A binder for this tetratricopeptide repeat protein from Pseudomonas faces a problem of mixed chemistry. The mostly helical site sets alanines and leucines among glutamines, arginines and acidic residues, so a partner must cover nonpolar surface while accommodating the polar groups beside it.

The target sequence is: SCAAGARAQLTFLRQAADLPDSAELKSRLAADAGDDEAAYQLAVQQLARQQYEAALDGLLKLFLRNRGYQDDLPRKTLVQVFDLLGNDHPLVTAYRRKLYQALY

The starting minibinder, 91 residues long, is: MKKRSKRLSRSEKKKKKRSKRLKQYLGQIIQIAIQLIIQAMKNGNGKLMEAAAKFLKKMAKIIRKPKNEEDVMESLLKILEEFLEALEKAN

Computed backbone of the complex, before any changes:
Amino acid sequence: SCAAGARAQLTFLRQAADLPDSAELKSRLAADAGDDEAAYQLAVQQLARQQYEAALDGLLKLFLRNRGYQDDLPRKTLVQVFDLLGNDHPLVTAYRRKLYQALY
Amino acid sequence: MKKRSKRLSRSEKKKKKRSKRLKQYLGQIIQIAIQLIIQAMKNGNGKLMEAAAKFLKKMAKIIRKPKNEEDVMESLLKILEEFLEALEKAN
């Protein structure tokens, strides 16, 4: 569990290092709000900077807009962040409820 | 000579940019390392404690004799991932 959370954070750090800057991704989204790739990559940049609420919000919005994006990647990533933060974290409580409402 | 040092290959530019970005996360990488070491020490397991000692030895080697600045962050990530893998296997 602790190892799983550490693995997730390291994965996000490695991914973020190879992705466009947050400023570039925000510019792409301003030009095209439906740019799913930019939305996801921005969430990864936010996770790497431990901006968890912003990342969870962006991932949930992407999930709602395109449930099947990259083989369920937004939902899978949301669950990874829940595991990283732990069940007692207020953000996990809040966003798990939002995700369940969107599924059902 | 100066011409050559000014013109980095695309691969070298990408590596340098990646290293600079990874330096922004140094605090997180250190925190993760500390958390994993504490976990290994709390369990008292000989395998976990040996994995922690191996990680610390490798980290000390990087600090004492850095090859170059661009490679330091990648090396730290690699040894931390090796430590994490050892912890995962010990379960």

All structures and binding outcomes here are computer predictions, not measurements. The binder meets the target with its helices 1 and 3. Each candidate carries one swap and is compared with the template, the best design so far, which changes only when a candidate outranks it.

The first candidate is I32->V, in helix 1, where isoleucine rests against target Q9 and L10. Following this swap, the binder is predicted to bind more weakly. Valine keeps L10 but loses Q9, and binder Q28 also loses its hydrogen bond to Q9. One carbon shorter, valine probably underfills the space.

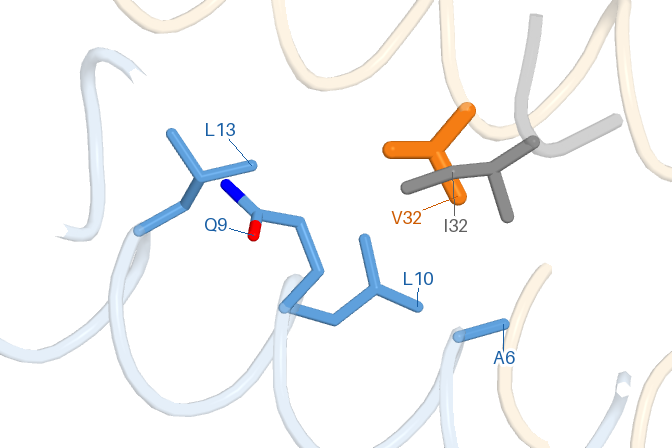
I32->V beside target Q9 and L10, with the old side chain gray, the new one orange and target residues blue. Here and below, any dashes link polar atoms that lie close in one sampled model; some don't hold up in repeat predictions, and the text doesn't count them.

I32->S replaces the same isoleucine, over target Q9 and L10, with a small polar residue. If it is applied, predicted binding goes down sharply. No reliable pose emerges, so the contacts cannot be read, but together with valine the result suggests a need for nonpolar bulk.

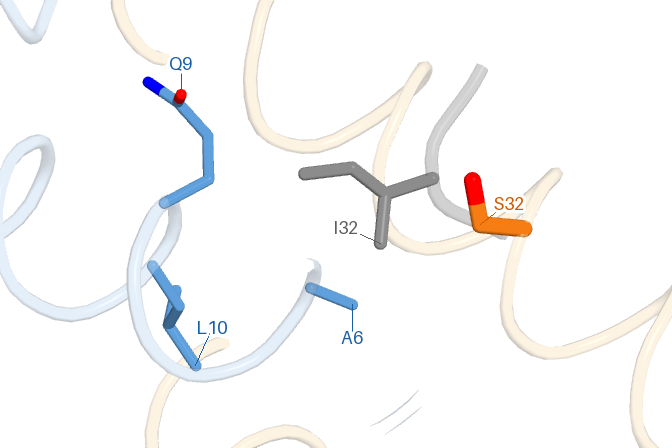
I32->S with target A6, Q9 and L10.

L22->A shortens a helix 1 leucine that leans on target A17. This is likely a far poorer binder than the template. Alanine makes no lasting contact, and binder Q28 loses its hydrogen bonds to target Q9 and the A48 backbone. Because A17 offers only a methyl group, the binder presumably has to supply the reach.

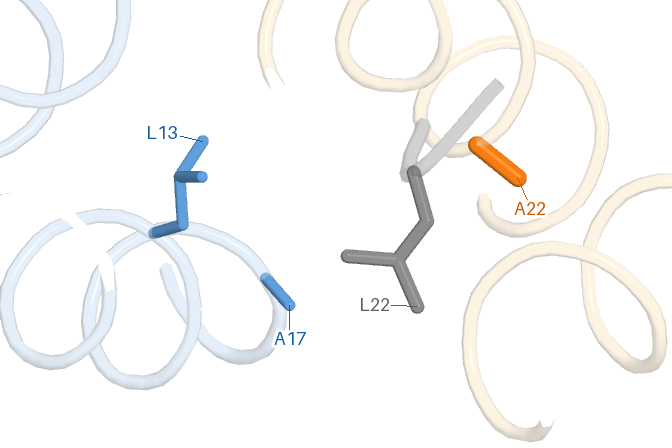
L22->A with target L13 and A17.

In helix 3, L84->W enlarges a leucine nestled among target A3, A6 and R7. With tryptophan, the binder is expected to bind much less tightly. The complex has no dependable pose, and the indole ring may simply be too large for this spot.

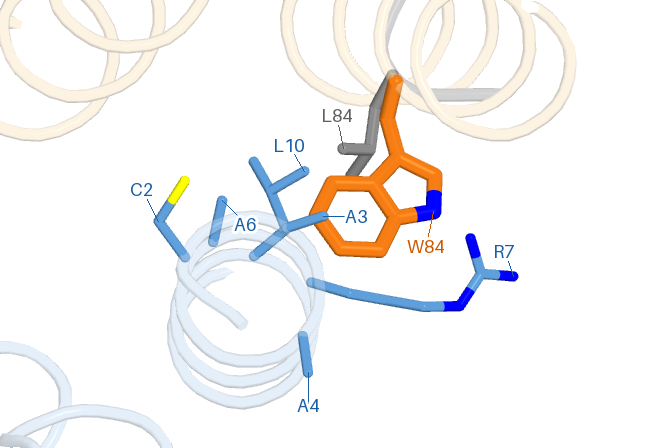
L84->W with target A3, A6, R7 and L10.

R21->M removes a helix 1 arginine that touches target A17, pairs with D21 and hydrogen-bonds to the backbone of A17 and L19. For this variant, binding probably persists unchanged. Methionine lies against A17 and D21 without polar bonds. Those bonds seem to add little, perhaps because water competes well for them.

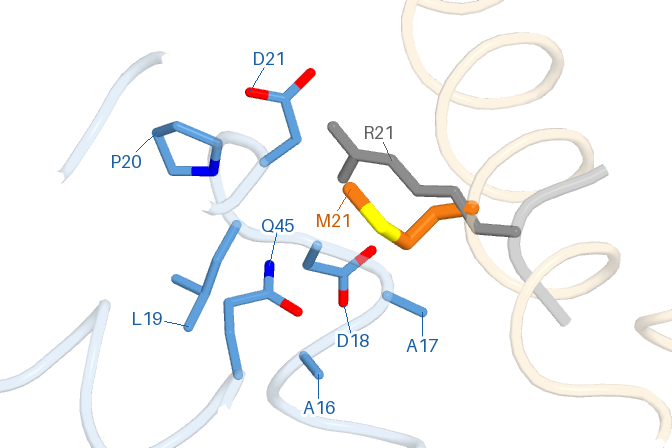
R21->M with target A17, L19 and D21.

One turn earlier, R18->W replaces an arginine that contacts target A17 and forms a salt bridge with D18, though close to the like charge of R14. As a result, predicted affinity is lost. Tryptophan finds no stable contact, and binder L22 comes away from A17. The arginine's favorable interactions apparently outweigh any repulsion.

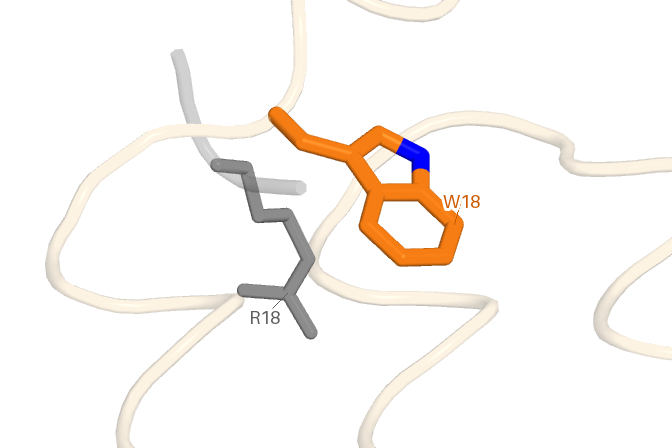
R18->W, with the old binder overlaid on the new pose and no target residue near enough to draw.

R21->G strips away the side chain that bonds to target D21 and the neighboring backbone. Following this swap, the binder is predicted to bind about as strongly as before. Glycine only grazes A17, while binder Y25 picks up target A16 and R49. The side chain at 21 thus looks dispensable.

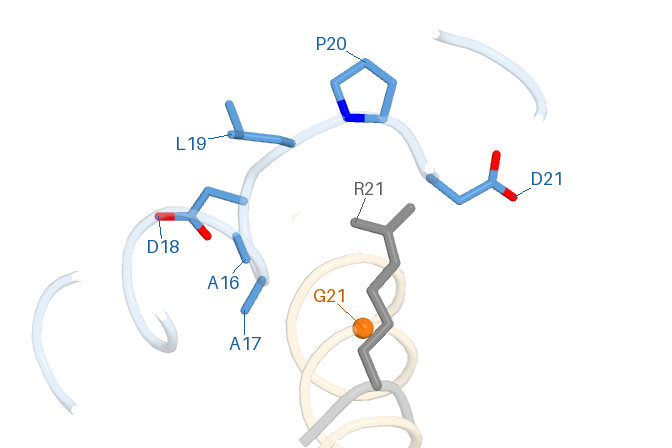
R21->G with target A17, L19 and D21.

R18->M trades the arginine beside target A17 and D18 for a flexible, uncharged chain. If it is applied, binding is expected to go down. Like tryptophan, methionine makes no persistent contact, which points to the missing polar, charged tip rather than to bulk alone.

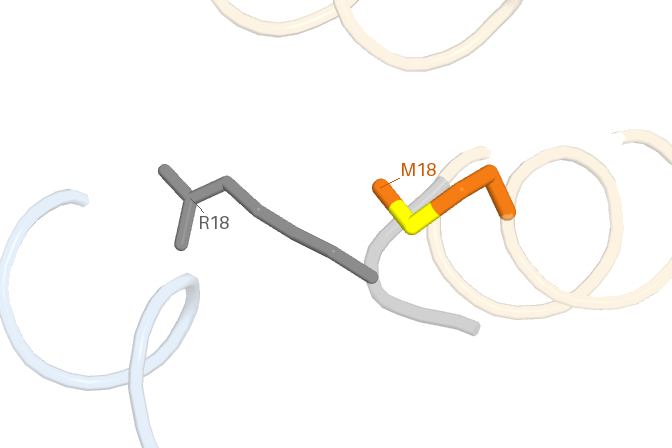
R18->M, with the old binder overlaid on the new pose and no target residue within drawing range.

L84->Q puts an amide where leucine meets target A3, A6 and R7. This is likely a much poorer binder than the template. Again no trustworthy pose is found. Glutamine is close to leucine in size, so this position appears to need nonpolar character as well as fit.

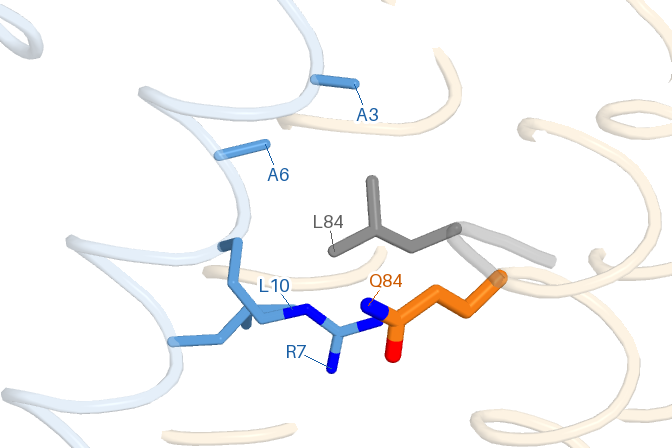
L84->Q, overlaid on the earlier design's pose, with target A3, A6 and R7.

R21->E reverses the charge of the arginine paired with target D21. With glutamate, the binder is expected to bind far less tightly. E21 bonds to target S22 and R49 but sits near the like charge of D21, while binder R18 loses its salt bridge to D18 and L22 loses A17. Repulsion plausibly shifts the helix, so a position that tolerates neutral residues can still penalize an acid.

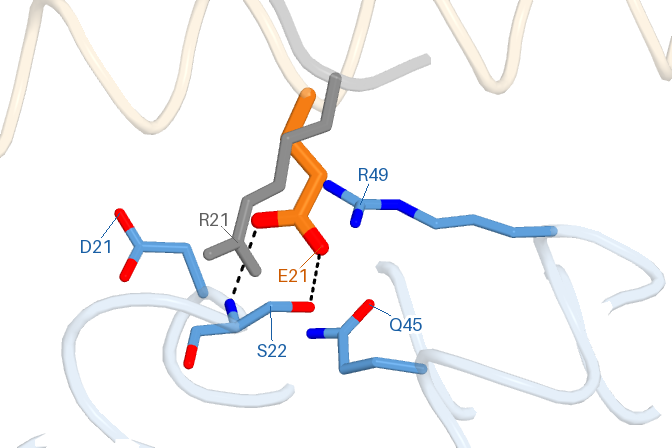
R21->E, with the old binder overlaid on the new pose, near target D21, S22 and R49.

L77->I moves the branch point of a helix 3 side chain lying along target R14. For this variant, binding probably improves. Isoleucine still meets R14, so the local contact does not explain the gain. A subtle reseating may, since binder K14 now pairs with target E24, R18 bonds to the A17 backbone, and R21 switches its backbone bond to A16. This candidate becomes the template.

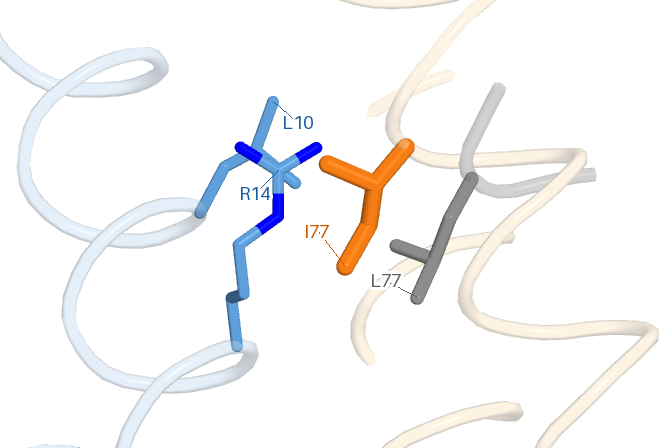
L77->I with target L10 and R14.

Y25->I replaces a helix 1 tyrosine that, in the new template, spans target L13, A16, A48 and R49 and hydrogen-bonds to Q45. As a result, much predicted affinity is lost. Isoleucine reaches only L13, A16 and A17, and binder Q28 loses its bonds to target Q9 and Q50. The long ring seems to bridge two target helices, which isoleucine cannot do.

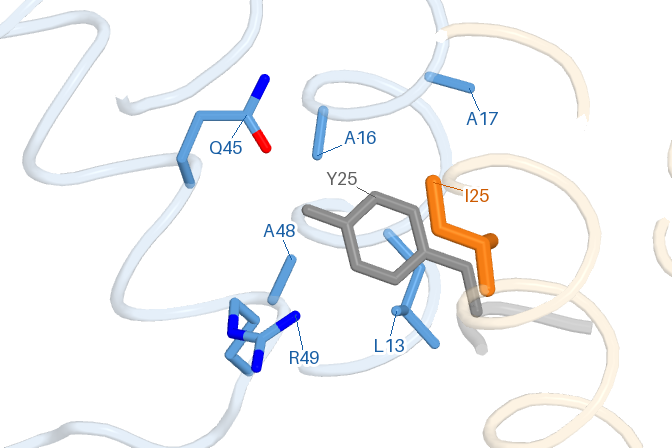
Y25->I with target L13, A16, Q45, A48 and R49.

E70->K reverses a helix 3 charge that lies near acidic target D18. Following this swap, the binder is predicted to bind more strongly. Lysine forms a salt bridge with D18, and binder I77 gains contact with target L10. Turning repulsion into attraction is the likely cause. The template now carries both I77 and K70.

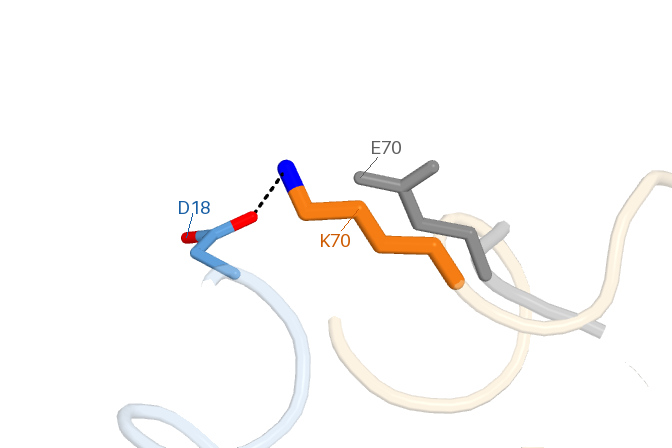
E70->K with target D18.

K17->R changes a helix 1 lysine that only brushes target D21. If it is applied, predicted binding stays flat. Arginine forms a salt bridge with D21, but binder E74 loses its own with target R14, and R18 loses its backbone bond. The gain and losses may cancel, and the swap is not kept.

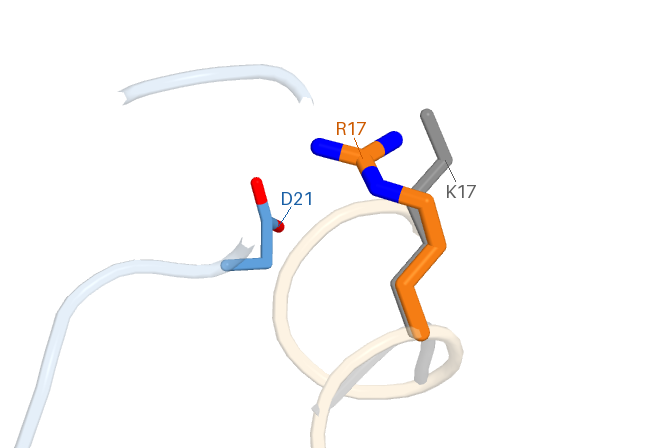
K17->R with target D21.

R21->M is tried on the current template, where arginine touches target D21 and bonds to the A16 backbone. The candidate is likely on par with the template. Methionine keeps the D21 contact, and binder R18 gains a bond to the target L19 backbone. Once more, arginine seems optional here.

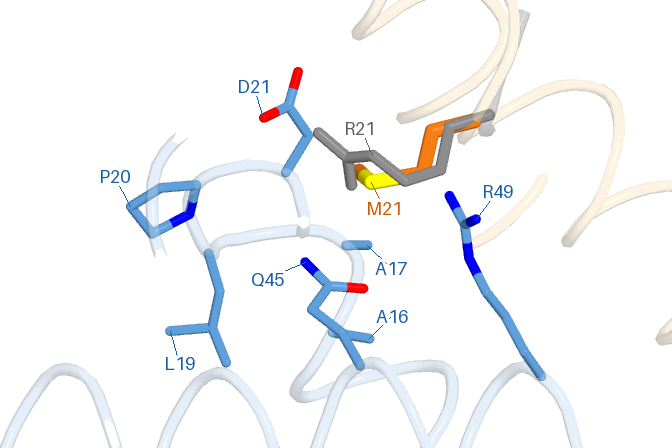
R21->M with target A16, L19 and D21.

Y25->I also returns, removing the ring that stretches from target L13 and A16 to Q45, A48 and R49. With this swap, the binder is expected to bind less tightly. Isoleucine again misses the latter group, and binder Q28 loses its bond to target Q9. The penalty is milder on this template, but the ring's reach still appears to matter.

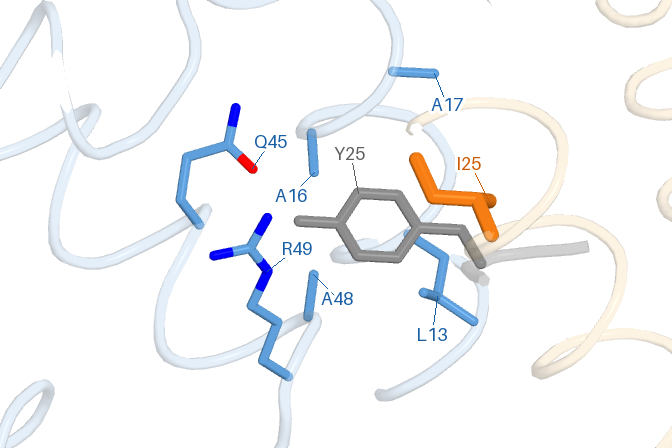
Y25->I with target L13, A16, A17 and A48.

R10->P alters a residue early in binder helix 1 that has no regular contact with the target. For this variant, binding probably remains much the same. Proline makes no contact either, and any distortion it causes is presumably too remote to disturb the interface.

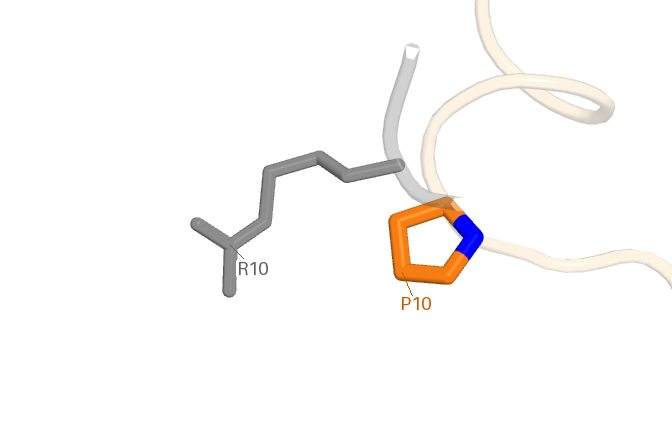
R10->P, with no target residue close enough to show.

L36->T shrinks a helix 1 leucine that touches target A6. As a result, predicted affinity is neither gained nor lost. Threonine lets go of A6, and binder L84 loses target R7 while E88 gains A3. The leucine's contact appears to be a minor one.

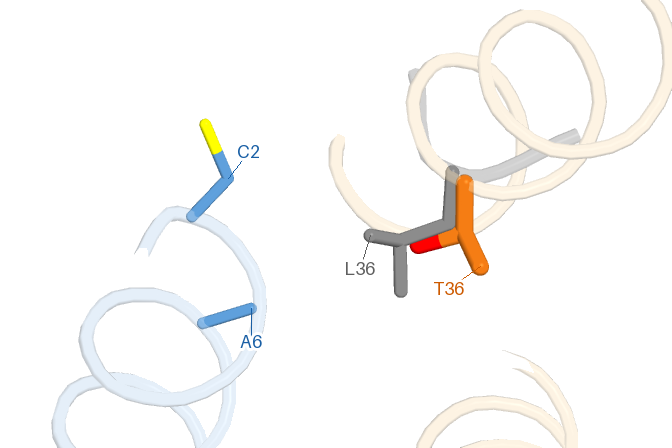
L36->T with target C2 and A6.

L36->P puts proline in place of the same leucine beside target A6. Following this swap, the binder is predicted to bind far more weakly. Proline touches target C2, while further along the helix binder K14, R18 and R21 all lose contacts. Since threonine gives up A6 without penalty, the backbone is the likelier cause. Proline lacks the amide hydrogen a helix needs and may bend this one within the interface.

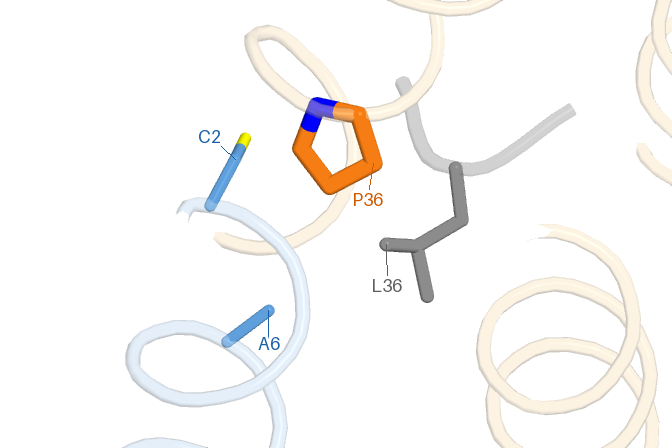
L36->P with target C2 and A6.

The best design overall is L77->I/E70->K, which has a confidently modelled interface and is predicted to bind better than the start.

Its sequence is: MKKRSKRLSRSEKKKKKRSKRLKQYLGQIIQIAIQLIIQAMKNGNGKLMEAAAKFLKKMAKIIRKPKNEKDVMESLIKILEEFLEALEKAN

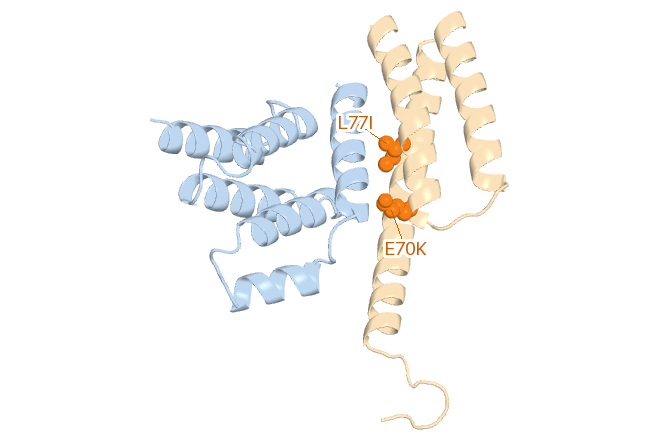
The final complex, with the target pale blue, the binder pale orange and the changed side chains as orange spheres.

Against this target, the predictions favor well-fitted nonpolar side chains along the helix running from its A3 to A17. On the binder, that means isoleucine at 32 over Q9 and L10, leucine at 84 among A3, A6 and R7, leucine at 22 against A17, and isoleucine at 77 beside L10 and R14. Tyrosine at 25 is favored for reaching across to target Q45, A48 and R49, with binder Q28 hydrogen-bonding alongside. Arginine is preferred at binder position 18, and lysine at 70 to complement target D18. Binder E74, E81 and E88 pair with target R14 and R7, although no swap tests them.

Binder positions 10, 17, 21 and 36 allow some latitude. The predictions argue against shortening residues 22, 25 or 32, placing a bulky or polar side chain at 84, bringing an acid near target D18 or D21, and putting proline at 36, where helix 1 lies against the target.